Engineer: The target is an alpha/beta hydrolase from candidate phyla bacteria.

Target sequence: MKFVILHGTKATPEDNWFPWLAYELEKIDHQTIRPQLPTPEGQTPENWVRGIEEAVANVGGPDEETVFVAHSMSPLAVCLYLEKLNRKVRAAFFIAGFAKKVGKDEIKKLNAPFVAINPNWSKVRANCPDIICFIGDDDPYVPMEIAQDFANKCGAEELIIITNGGHLSATAGFTKFPQLLEKIKAKFNI

Starting binder: EEEEAFRGLIGGLRVVILVDRPISEEEMRRLYEEAKERARRDGVDDDDEEEIFRRFRRELRRALNR

Computed backbone of the complex, before any changes:
Amino acid sequence: MKFVILHGTKATPEDNWFPWLAYELEKIDHQTIRPQLPTPEGQTPENWVRGIEEAVANVGGPDEETVFVAHSMSPLAVCLYLEKLNRKVRAAFFIAGFAKKVGKDEIKKLNAPFVAINPNWSKVRANCPDIICFIGDDDPYVPMEIAQDFANKCGAEELIIITNGGHLSATAGFTKFPQLLEKIKAKFNI
Amino acid sequence: EEEEAFRGLIGGLRVVILVDRPISEEEMRRLYEEAKERARRDGVDDDDEEEIFRRFRRELRRALNR
């Protein structure tokens, strides 16, 4: 399979658990790609969707072997990408995702253009019927109600709540994310 | 390491809670019933699954962080 691993606002592909997950999946003979999406400079829905399109094309997708793993603002950006497709992808894992305003100051401003767009959720679900969401019970930016709202909108099969998970980021101790890898392995029997 | 402390439907959404230490089914049930009873005393409808679940998660978190 081909795993497209996507960072969030003001992050890089080298942050958090992204390189660890890529290494673990490549160890079991799967492709990964970790594009740099423009942030904070040039952070727009159009630029991020284009970055996702390019990353997916570079691994020979979109197809039934294409899997998204997206953190923070990238889950909604993936939904904006998915609604435009005319075919199905394999699955998506959305980590601390949201479709409503969250955060404060510069982060809230950078995310505002994304959350102002309401995707065609029925197209999102049709093009990616297999979605699993993760949220930290104490996420300092994404309230549980907003995480549940996002999971409902994208048609997630499950919302997995990590007690004391924070933003599921390096700041919360997530430089590895074994619960995510275990769920991926179980989902695909790999 | 990680254990599944809860699995159920909340407003039609399948929800799973993972915890970083063991907690018994009996303790889980007790925490849930306490949250439900406290909600009832505050005038929350027994049908308000979201508010009862919010209170339950708070109690679970306190229990795990002691």

Analyst: The structures and binding effects here are all model predictions, so experiments might show something different.

Engineer: The first step makes R14M, V16A and F53W in the binder. On its second strand, R14 forms a salt bridge with target E157 and lies against E158, while the backbones of R14 and V16 pair with target L159 and, for V16, I161. F53, on the second helix, rests on target I161. What happens?

Analyst: This is predicted to diminish binding sharply, so the starting design remains the incumbent. The variant cannot be placed reliably on the target. Lost charge, alanine's weaker strand preference or tryptophan's bulk could each contribute.

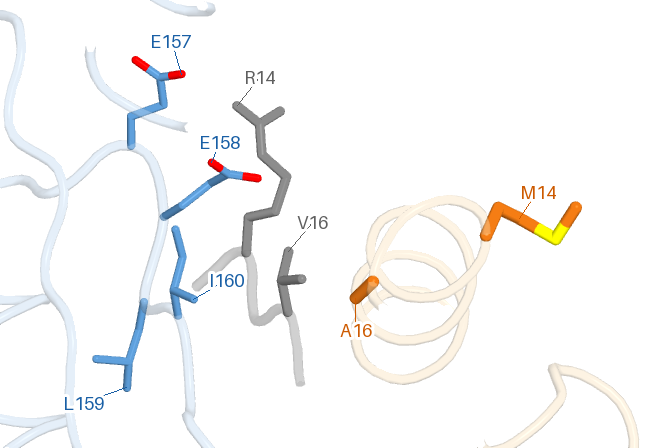
V16A and R14M laid onto the earlier design's pose near target E157, E158, L159 and I160, with old side chains gray, new ones orange and target residues blue. Here and below, any dashes link polar atoms that lie close in one sampled model; the text goes by what most predictions agree on, which may be fewer bonds.

Engineer: What about E3M in the binder's opening loop, with E59R and A63V in its second helix? None of the old residues has a stable target contact.

Analyst: Together they are predicted to boost binding, and all three enter the incumbent. The new residues make no lasting contact either, so the contacts do not explain the gain.

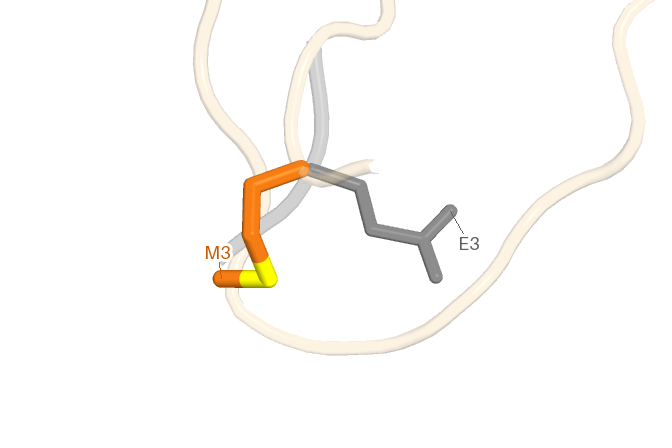
E3M, with no target residue close enough to draw.

Engineer: Next come D20N and I23L in a binder loop and L60V in the second helix, again at positions with no regular hold on the target.

Analyst: They are predicted to diminish binding greatly and are dropped. No dependable bound arrangement emerges. The binder's own fold may suffer, since valine suits helices less than leucine does, but no single edit can be blamed.

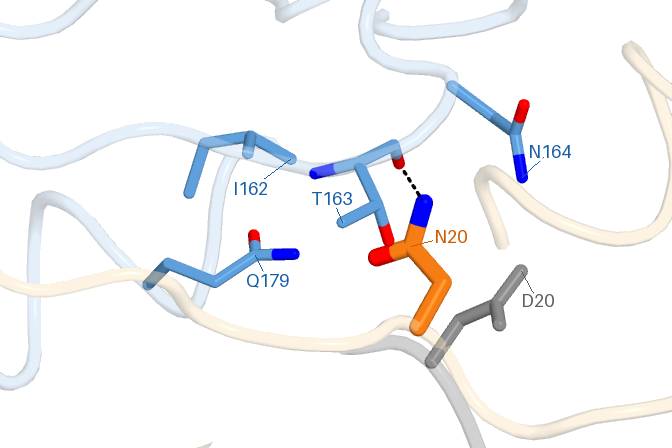
D20N near target I162, T163, N164 and Q179.

Engineer: And R58A alone? Binder R58 sits on the second helix without engaging the target.

Analyst: Predicted binding is essentially unchanged, and the incumbent keeps R58. Alanine does not engage the target either, which suggests that this side chain matters little to the interface.

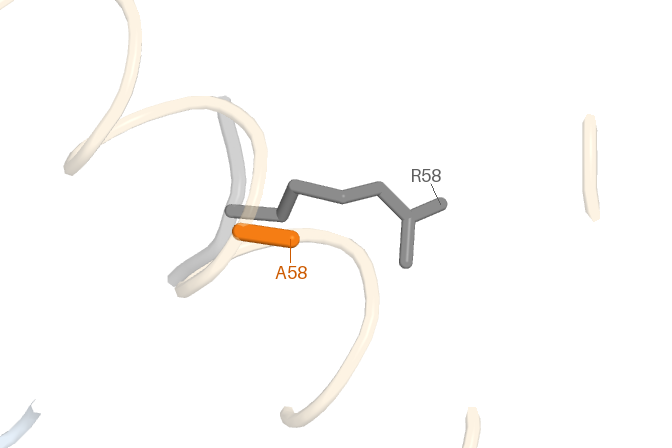
R58A, with no target residue near enough to show.

Engineer: L13Y changes a leucine on the binder's second strand that nestles against target Q148, A151 and L159. How does it fare?

Analyst: That edit is predicted to diminish binding severely, so leucine stays. Tyrosine reaches the same residues, and binder R61 even gains contacts with target D138 and N164. The contacts alone do not explain the loss, though a large, rigid ring may fit this patch less comfortably than leucine.

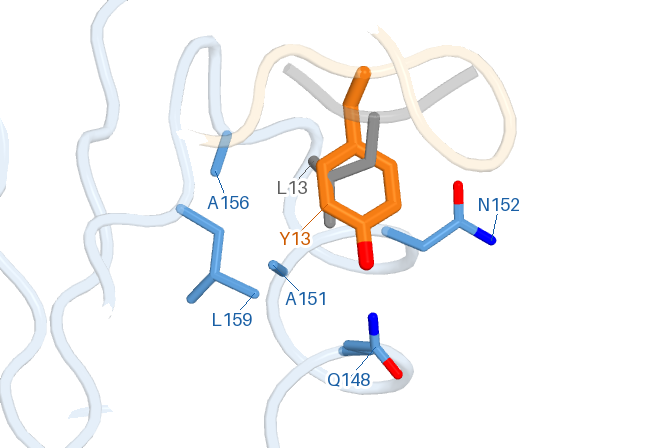
L13Y among target Q148, A151, N152, A156 and L159.

Engineer: Now take I10Q, V16F and L18K on the binder's strands. I10 grazes target Q148, and V16 pairs with the target backbone. L18 lies against target I160, I162 and Q179, with backbone hydrogen bonds to I161 and T163.

Analyst: The set is predicted to diminish binding steeply and is discarded. Backbone pairing survives, Q10 brushes target N152, F16 meets E158, and K18 keeps leucine's neighbors. Among other shifts, binder R7 loses its salt bridge to target E158. A charge beside two target isoleucines is plausibly costly, although this step does not isolate it.

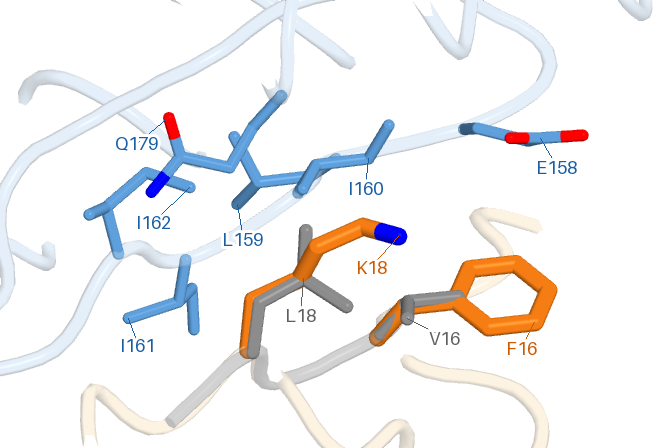
L18K and V16F beside target E158 through I162 and Q179.

Engineer: F53Y adds a hydroxyl to the binder ring that rests on target I161. What does that do?

Analyst: It is predicted to diminish binding, so F53 remains. Tyrosine only skims target Q148 and I161. Binder L13 also loses target Q148, and binder R61 loses a salt bridge with target D137. The polar hydroxyl probably keeps the ring from settling on a nonpolar surface.

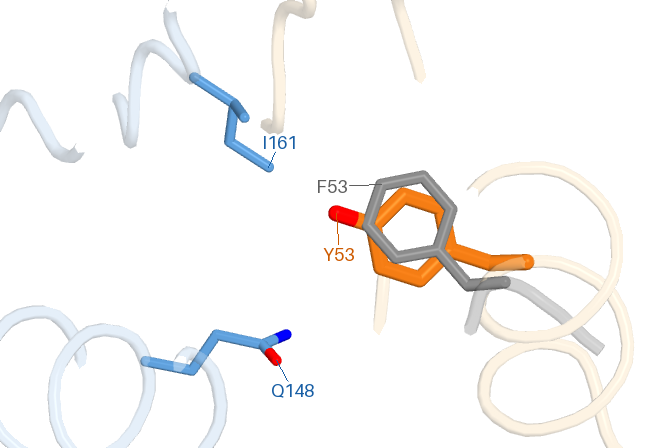
F53Y with target Q148 and I161.

Engineer: How about R7K? On the binder's first strand, R7 forms a salt bridge with target E158.

Analyst: Binding is predicted to stay about level, and the incumbent stands. Lysine keeps the charge but holds no consistent contact, so that bridge appears dispensable.

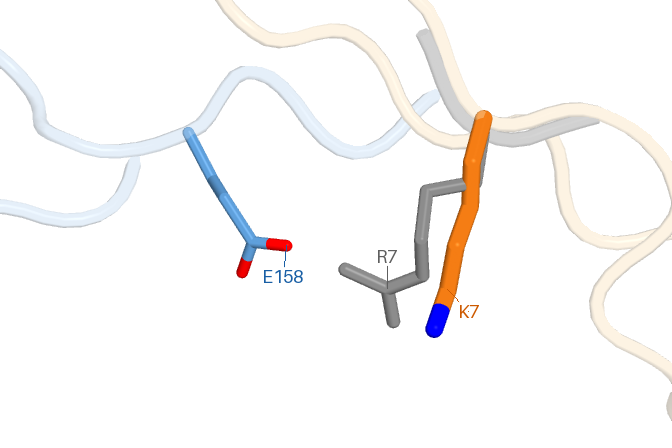
R7K with target E158.

Engineer: The next step combines L13F, V15Y and V19Q. Binder L13 occupies the patch around target A151, its strand neighbor V15 leans on target I161, and loop residue V19 just reaches target T163.

Analyst: These are predicted to diminish binding drastically, and none is kept. There is no trustworthy placement from which to read contacts. Crowding by aromatic rings would agree with L13Y, but either valine edit could also be responsible.

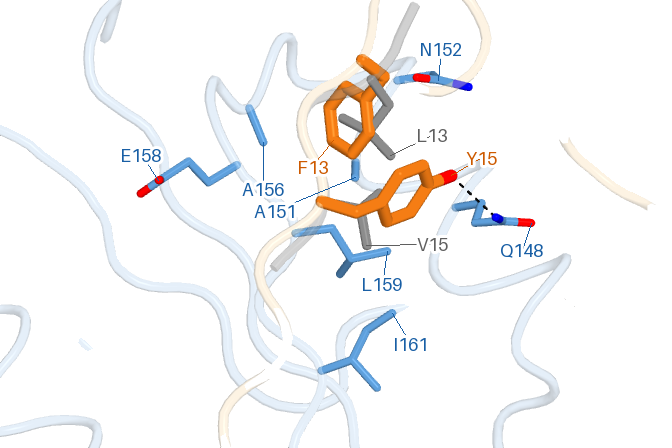
L13F and V15Y near target Q148, A151, L159 and I161.

Engineer: What follows from A5P in the binder's opening loop and K36R in its first helix? Neither old residue holds on to the target.

Analyst: The pair is predicted to boost binding and joins the incumbent. Neither new residue makes a stable contact, but binder D20 now lies against target T163 and hydrogen bonds to it. Binder R7 and L13 let go of target E158 and Q148, respectively. The effect looks indirect, perhaps through proline stiffening the loop, though the two edits cannot be separated.

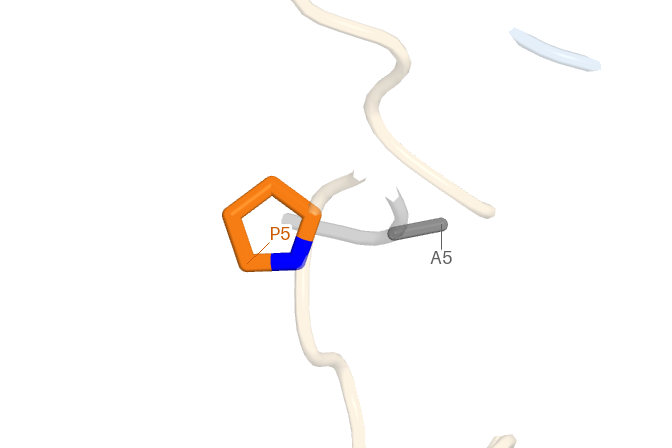
A5P, with no target residue within drawing range.

Engineer: Consider I17E with E50L. Binder I17, on the second strand, sits against target I161, while E50, on the second helix, hydrogen bonds to target Q148.

Analyst: This step is predicted to diminish binding heavily, so the incumbent holds. The model finds no convincing way to seat the variant. A carboxylate facing isoleucine is likely unfavorable, and leucine cannot replace glutamate's hydrogen bond, so either edit may hurt.

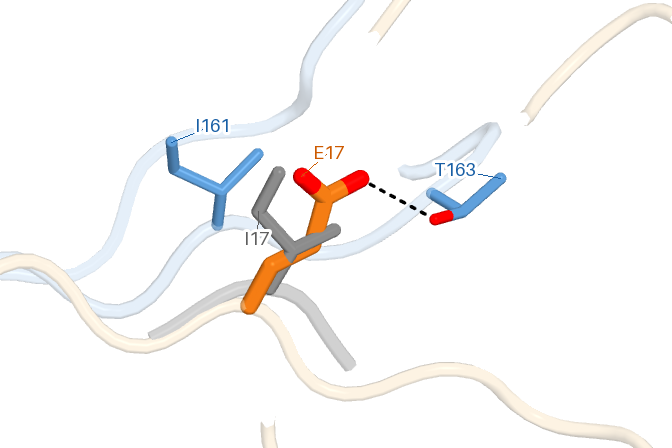
I17E near target I161 and T163.

Engineer: Then what does E50P do alone, at the binder position that hydrogen bonds to target Q148?

Analyst: It is predicted to diminish binding sharply, and E50 stays. Proline has no lasting target contact, and binder D20 sits less closely against target T163, although binder L13 regains target Q148. The missing hydrogen bond may matter, but proline could also distort the helix.

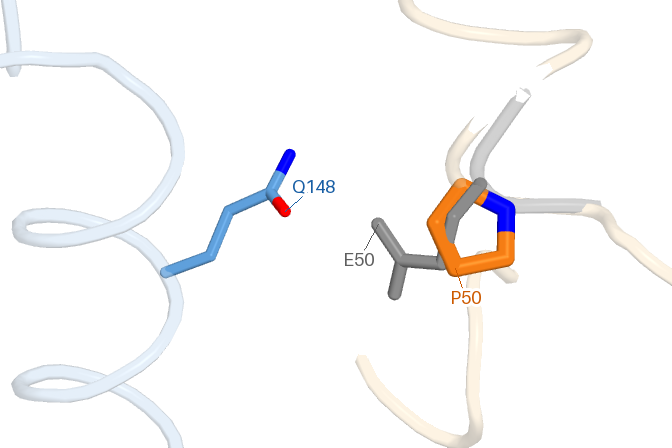
E50P with target Q148.

Engineer: Next are V19H and N65S. Binder V19 lightly brushes target T163, and N65, at the end of the second helix, hydrogen bonds to target N164.

Analyst: Together they are predicted to diminish binding greatly, and both are set aside. Histidine settles against target T163, but serine loses the N164 bond. Binder D20 also gives up its packing against T163 and hydrogen bonds to both target residues. Histidine may displace D20, while serine may be too short to reach.

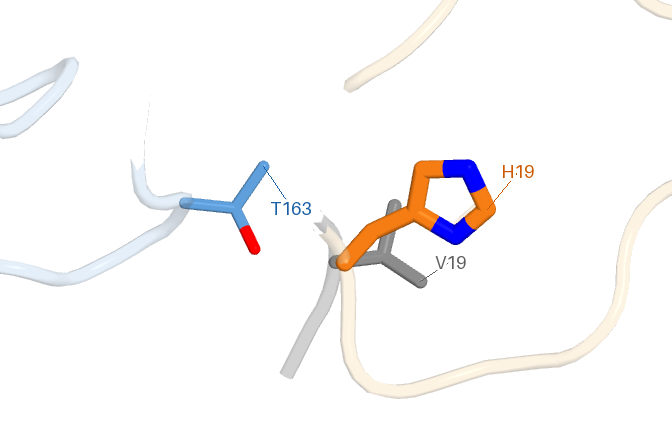
V19H with target T163.

Engineer: What about R14M with E50A? In the incumbent, R14 forms salt bridges with target E157 and E158, and E50 still bonds to target Q148.

Analyst: The combination is predicted to diminish binding severely and is not adopted. Methionine keeps the backbone bond to target L159 and still lies against E158, but both bridges vanish, as does the Q148 bond. Binder R7 regains its bridge to target E158, while binder D20 loosens against target T163. The lost polar contacts are a likely cause, without either edit being singled out.

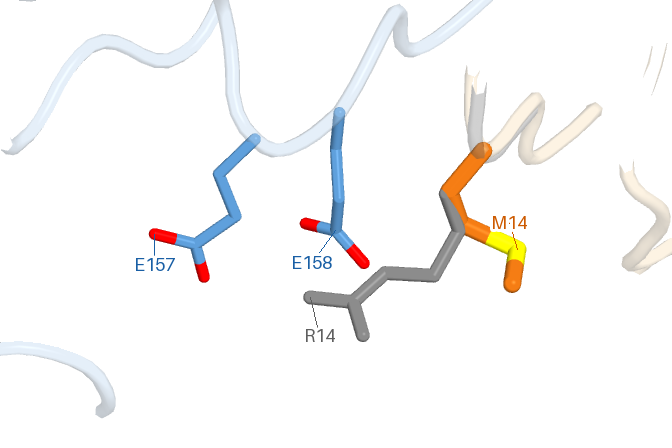
R14M with target E157 and E158.

Engineer: And G11N? This glycine sits in the loop between the binder's strands, without a regular target contact.

Analyst: The edit is predicted to boost binding and is carried forward. Asparagine has no stable contact either, but binder L13 recovers target Q148, while binder D20 packs less against target T163. Asparagine often suits turns and may help position the strand, though the contacts give no clear explanation.

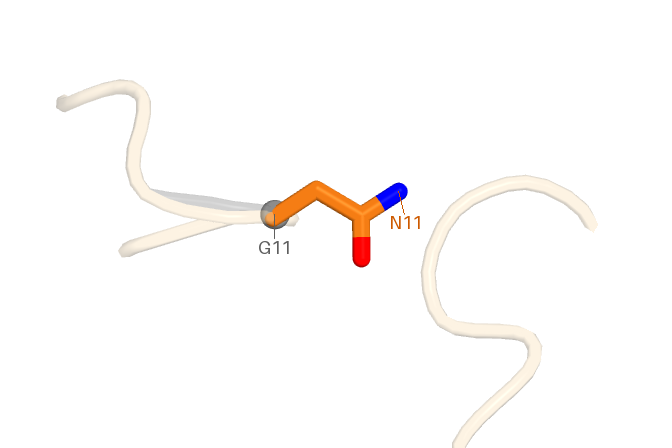
G11N, with no target residue close enough to appear.

Engineer: Which design comes out best overall?

Analyst: The one carrying E3M, A5P, G11N, K36R, E59R and A63V, which together are predicted to boost binding greatly over the start, with a confidently modelled interface.

Final binder: EEMEPFRGLINGLRVVILVDRPISEEEMRRLYEEARERARRDGVDDDDEEEIFRRFRRRLRRVLNR

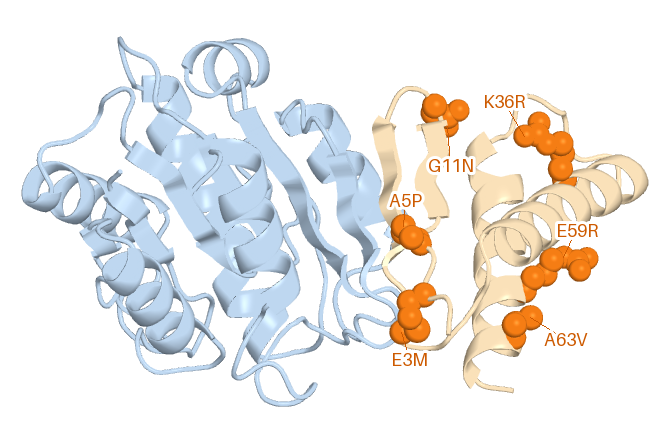
The whole final complex, with the target pale blue, the binder pale orange and side chains that differ from the start as orange spheres.

Engineer: So what does this target want from a binder?

Analyst: The predictions favor a strand whose backbone at binder positions 14, 16 and 18 pairs with target L159, I161 and T163. Around it they favor nonpolar side chains: binder L13 against target A151 and L159, binder I17 and F53 against target I161, and binder L18 against target I160 and I162.

Polar residues line the edges. Binder D20 hydrogen bonds to target T163 and N164, and binder N65 also reaches N164. Binder R54 bridges to target E145, and binder R57 and R61 to target D137, though these arginines are never edited. Keeping binder R14 and E50 also looks favorable, even though their salt bridges and side-chain hydrogen bond are not among the final contacts.

The predictions disfavor tyrosine at binder position 13 or 53 and proline at 50. Less certainly, because those edits come in groups, they disfavor charges at 17 or 18 and larger residues at 15 or 19. They favor preserving the contact face and refining the loops and helix positions away from it, where all the retained edits lie.